Q: The target is an acyl-CoA thioesterase from Brucella.

Target sequence: MSVPTETSLNSDYNFLEMVFPDRANHYGTLYAGNALEILTRAAFATASIYTAKPVVMAEVLKVKFHSPVAVGTILEITANILNASRRSVTVGVSITNQNSENAAPVITGRFRMVAVDSAAHPTDVQKSLNMTCGKEICS

Starting minibinder: MAKIENLTPEMKKLKREMLKIIRDWDKKIDNGKYTPERFRKFLKKHGKVQSKFLDLLKEALDKILNLEYIDNN

A: All structures here are computed, and every change in binding is a prediction rather than a measurement.

Q: Taking the starting design as the parent, what do W25Y, Y34W and D62S do?

A: The mutant is expected to be a much weaker binder and has no reliable pose. In the parent, Trp25 of helix 1 rests on the target's Val116, loop residue Tyr34 hydrogen-bonds to the backbone of target Ser118, and Asp62 of helix 2 to that of target Ala32. Disturbing any of these could be responsible.

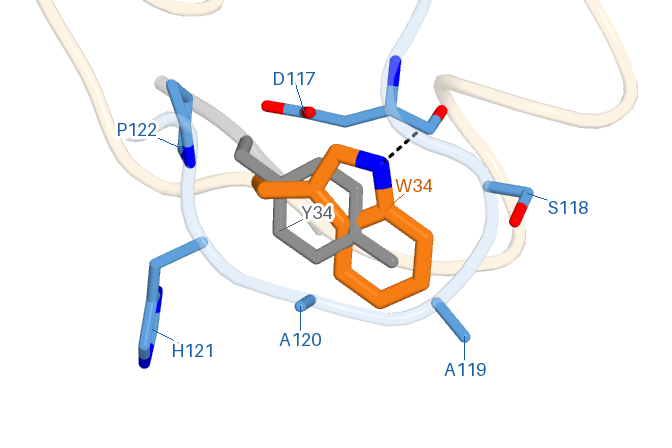
Y34W near target Ser118 and Ala119, with the old side chain gray, the new one orange and target residues blue. Here and below, any dashes link polar atoms that lie close in one sampled model; the text follows the consensus of the predictions, so the two can differ.

Q: What about A2M, F39W and I70L?

A: This mutant underperforms in silico. Near the N-terminus, Met2 keeps the backbone hydrogen bond to target Phe65 and adds packing there. In helix 2, Trp39 holds target Val116 but loses Ser118, while position 70 stays peripheral. The binder's Lys58 also loses its salt bridge to target Glu37, which may contribute.

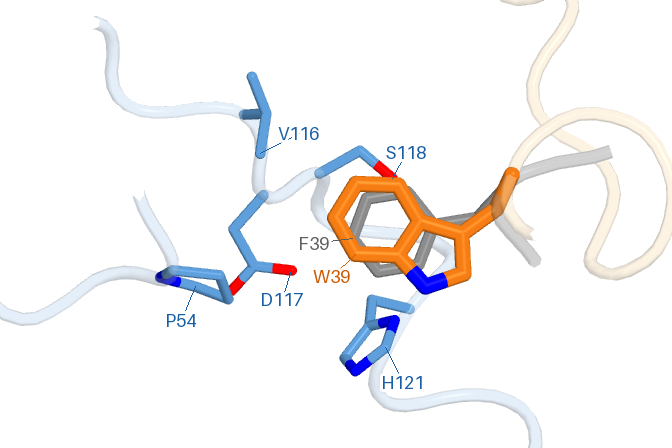
F39W beside target Val116 and Ser118.

Q: And L61M, Y69M and I70V, all in helix 2?

A: Binding is far less likely, by the model. Met61 reaches beyond target Phe65 to Ala32 and Val63, Met69 trades target Pro68 for Tyr27, and Val70 only grazes the target. Losing the ring against Pro68 may hurt, as may the loss of the binder's contacts with target Ser118.

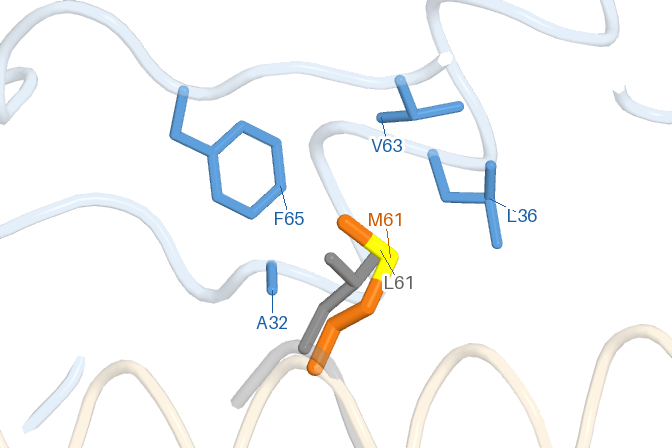
L61M among target Ala32, Val63 and Phe65.

Q: How do L57Y and L65V fare?

A: The mutant outperforms the parent in silico and replaces it. Both positions lie in helix 2. Tyr57 keeps leucine's contacts with target Leu36 and Val60 and extends to Val63, while Val65 still sits against target Ala32 and Phe65. The larger ring plausibly covers this hydrophobic patch better, though neither substitution is tested alone.

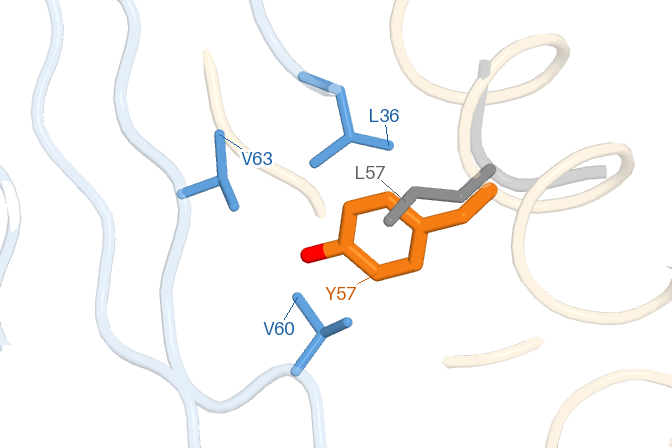
L57Y against target Leu36, Val60 and Val63.

Q: What happens with I29E, L61I and V65D?

A: A much weaker binder is expected, with no dependable pose. Ile29 of helix 1 only skims the target loop around Asp117, but the parent's Leu61 and Val65 both lean on target Phe65. Burying aspartate against that ring is probably costly.

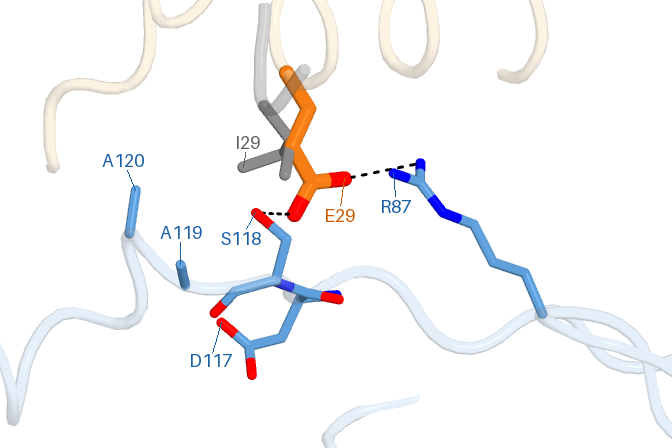
I29E near target Arg87 and Asp117.

Q: What follows from Y34A, D62N and Y69F?

A: This mutant is more likely to bind, by the model, and becomes the parent. Ala34 gives up most of the packing on target Ser118, while the binder's Phe39 gains Asp117 and Ser118. Asn62 preserves aspartate's hydrogen bonds to the backbone of target Ala32 and Gly33, without the charge. Phe69 loses a hydrogen bond to target Ser67 but now lies along Phe65, His66, Ser67 and Pro68. Dropping the hydroxyl may let the ring settle more closely.

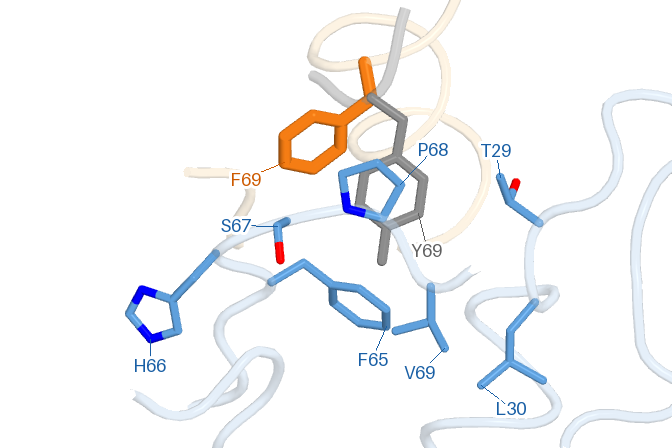
Y69F alongside target Phe65, His66, Ser67 and Pro68.

Q: How about D26Y, H46V and F69N?

A: It underperforms badly in silico, and no pose is trustworthy. The substitutions remove the salt bridge from Asp26 in helix 1 to target Arg87, the hydrogen bond from His46 in helix 2 to the target's Met57 backbone, and the ring against target Pro68. Their separate costs are unknown.

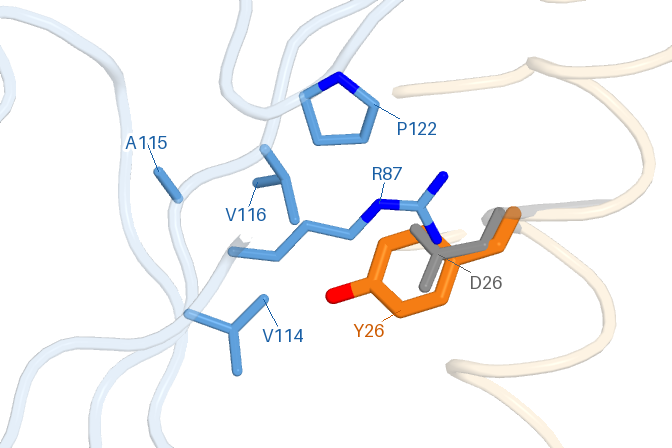
D26Y near target Arg87, overlaid on the parent's pose.

Q: What is the effect of I29L and Q50V?

A: The model makes binding far less likely and finds no convincing pose. The parent's Ile29 touches target Pro122, and Gln50 in helix 2 only brushes target Phe44 and Met57. Such light contacts do not explain so large a drop.

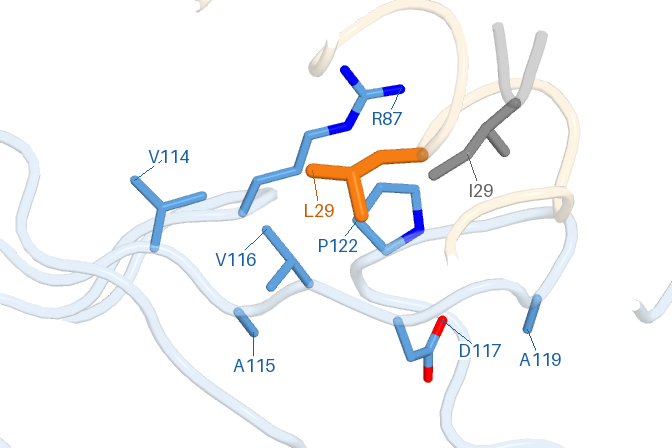
I29L near target Val116 and Pro122, overlaid on the parent's pose.

Q: And I22Y, Q50E and L61Y?

A: This is expected to be a far weaker binder, without a reliable pose. Ile22 in helix 1 nestles among target Val56, Ala58 and Val114, and Leu61 among target Ala32, Val63 and Phe65. Tyrosine may be too bulky for either site. The part played by Glu50 cannot be separated.

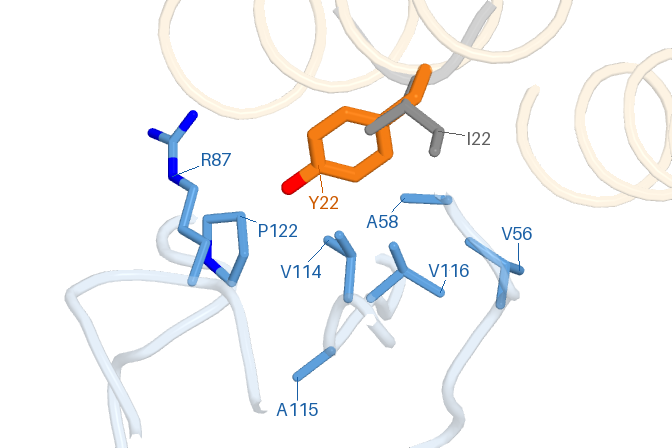
I22Y by target Val56, Ala58 and Val114, overlaid on the parent's pose.

Q: What do W25F, I29M and Q50E produce?

A: A stronger binder is expected, and all three substitutions carry forward into the new parent. Phe25 stays on target Val116, though it loses tryptophan's hydrogen bond to the Asp117 backbone. Flexible Met29 shifts from target Pro122 to Arg87 and Val116. Glu50 packs against target Met57 and hydrogen-bonds to its backbone, so it was probably not the previous mutant's problem. The binder's Asp26 also gains a salt bridge to target Arg86, and Ala34 a backbone hydrogen bond to target Ala119.

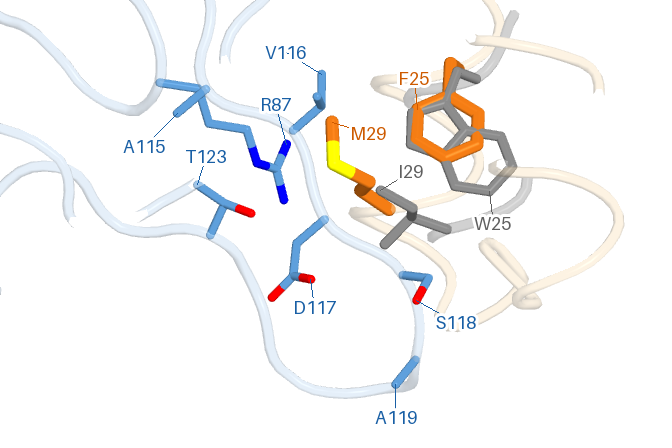
I29M and W25F near target Arg87, Val116 and Asp117.

Q: What comes of E50A, L54S and K58P?

A: The mutant falls far below the parent in silico and yields no credible pose. Helix 2 loses the side chains of Glu50 and Leu54, which meet target Met57, and of Lys58, which pairs with target Glu37. Proline may also distort the helix.

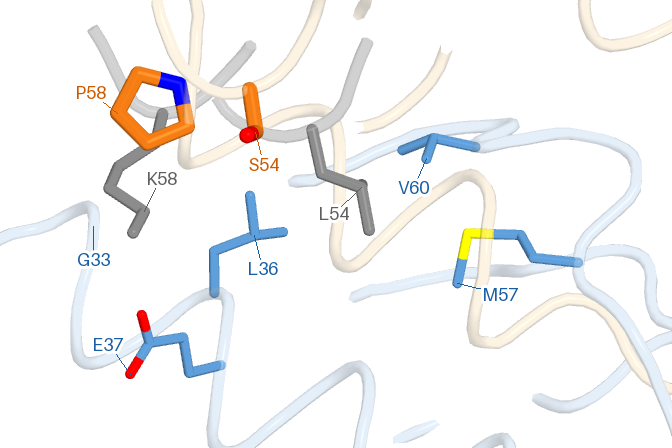
K58P and L54S near target Glu37 and Met57, overlaid on the parent's pose.

Q: How do A34Y, N62D and F69Y compare?

A: They make binding much less likely, by the model. These reversions restore the starting residues. Tyr34 lacks the backbone hydrogen bond to target Ala119, and Tyr69 leaves target Phe65, His66 and Ser67 for Thr29, keeping Pro68. Asp62 makes the same contacts as asparagine, which hints that the other two matter more. The binder's Met29 also slips off target Arg87 and Val116.

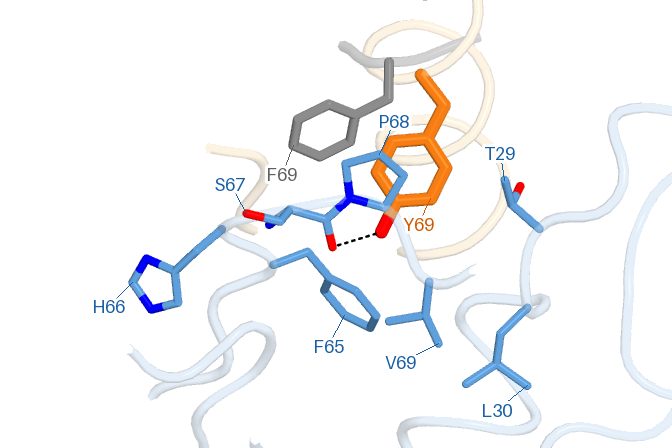
F69Y near target Thr29, Phe65 and Pro68.

Q: What about D30T and F53I?

A: A far weaker binder is expected, and its placement is unresolved. Asp30 in helix 1 forms salt bridges with target Arg86 and Arg87, which neutral threonine cannot replace. Isoleucine may also cover target Val60 less well than Phe53 of helix 2.

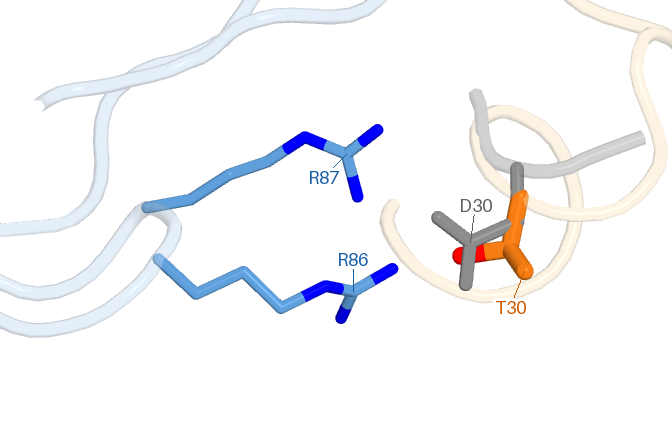
D30T near target Arg86 and Arg87, overlaid on the parent's pose.

Q: And M29E with N62L?

A: In silico, the pair underperforms by a wide margin. Glu29 gains a salt bridge to target Arg87 and a hydrogen bond to the Asp117 backbone, but leaves Val116 and sits near Asp117's negative charge. Leu62 cannot hydrogen-bond to the backbone of target Ala32 and Gly33. The gains apparently fail to offset these costs.

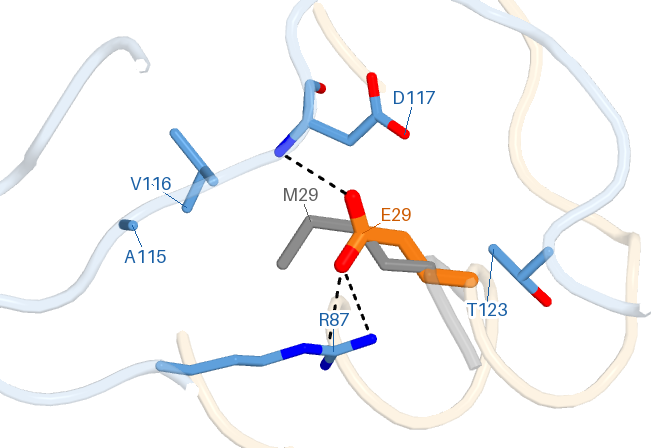
M29E near target Arg87, Val116 and Asp117.

Q: What happens with L19K, I22T and P36I?

A: By the model, this mutant is far less likely to bind. In helix 1, Lys19 exchanges packing on target Ala58 for a salt bridge to Glu59, and Thr22 keeps target Val114 but loses Val56 and Ala58. Position 36 in helix 2 hardly meets the target either way. Lost hydrophobic packing is the likeliest cause.

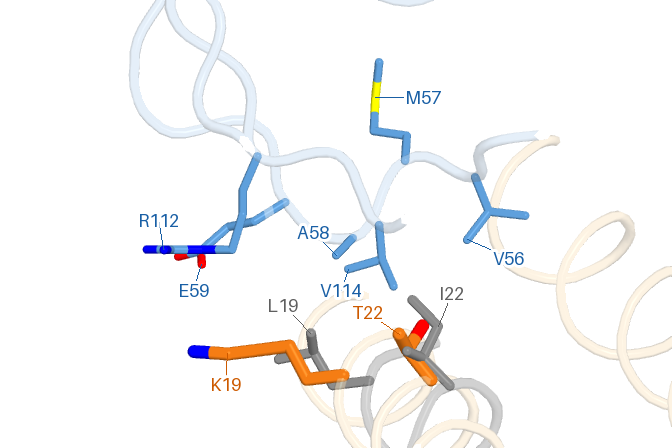
I22T and L19K near target Val56, Ala58, Glu59 and Val114.

Q: How do K3R and F39W fare?

A: The mutant performs about equally in silico, so the parent stays. Arg3, in the N-terminal loop, keeps a positive charge beside target Lys64. Trp39 loses target Val116 but retains Pro54, Asp117 and Ser118, suggesting that either ring can serve here.

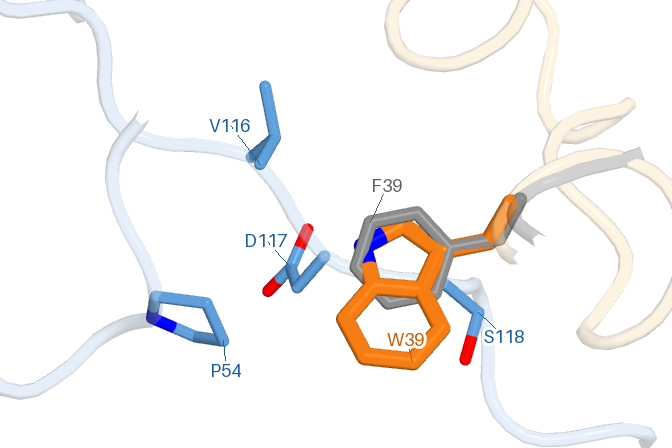
F39W among target Pro54, Val116, Asp117 and Ser118.

Q: What do M29F, F39S and F69M do?

A: They are expected to give a much weaker binder. Phe29 keeps target Arg87 but trades Val116 for Asp117, Ser39 makes no lasting contact, and Met69 retains only target Pro68. Removing the rings at 39 and 69 probably loosens both ends of helix 2.

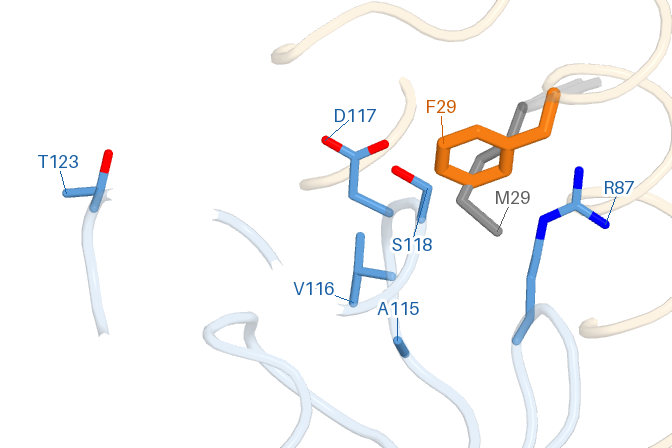
M29F near target Arg87, Val116 and Asp117.

Q: And Y57L, N62D and V65E?

A: This mutant underperforms the parent in silico. Leu57 no longer reaches target Val63, Asp62 loses the hydrogen bonds to target Ala32 and Gly33, and Glu65 keeps target Phe65 but loses Ala32. Acidic side chains may sit poorly together on this largely nonpolar surface.

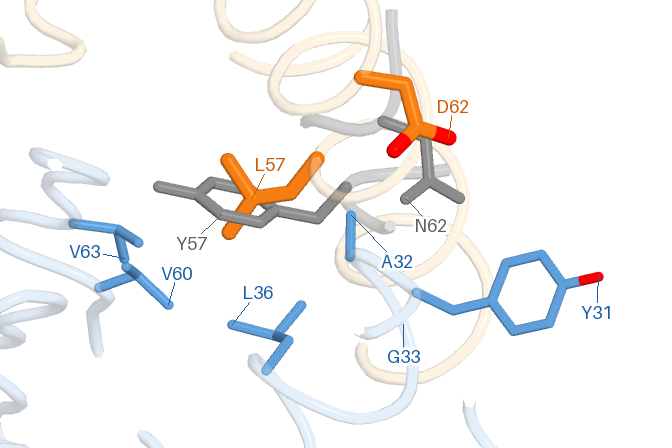
Y57L and N62D near target Ala32, Gly33 and Val63.

Q: Which design is best overall?

A: It is the parent carrying W25F, I29M, Y34A, Q50E, L57Y, D62N, L65V and Y69F. It has a confidently predicted interface and is expected to be a far stronger binder than the starting design.

Final sequence: MAKIENLTPEMKKLKREMLKIIRDFDKKMDNGKATPERFRKFLKKHGKVESKFLDLYKEALNKIVNLEFIDNN

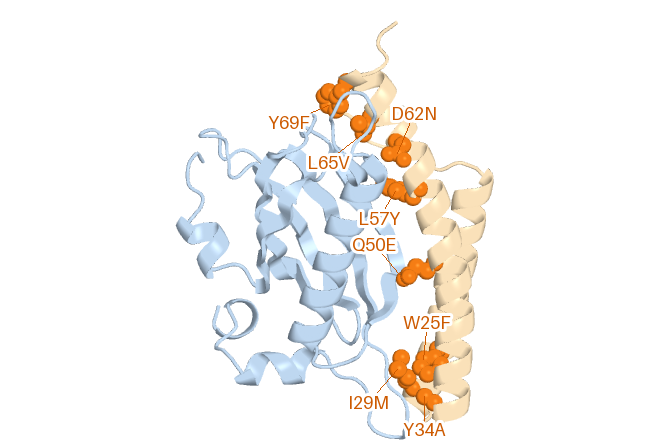
The final complex, with the target pale blue, the binder pale orange and side chains that differ from the start as orange spheres.

Q: What does this target want from a binder?

A: The predictions favor hydrophobic coverage supported by polar anchors, though substitutions come in groups, so individual roles are inferred. The binder's Ile22, Phe25 and Met29, with an aromatic ring at 39, cover the surface around target Val56, Val114 and Val116. Phe53, Tyr57, Leu61 and Val65 cover target Leu36, Val60, Val63 and Phe65, and Phe69 lies against target Pro68.

Among polar contacts, the predictions favor the binder's Asp26 and Asp30 facing target Arg86 and Arg87, and Lys58 facing target Glu37. His46 and Glu50 hydrogen-bond to the target's Met57 backbone, and Asn62 to that of Ala32 and Gly33. A small residue suits position 34.

They disfavor tyrosine at binder positions 22 and 61, acids at 29 and 65, loss of the ring at 39 or 69, proline in the middle of helix 2, and salt bridges gained at the cost of hydrophobic packing.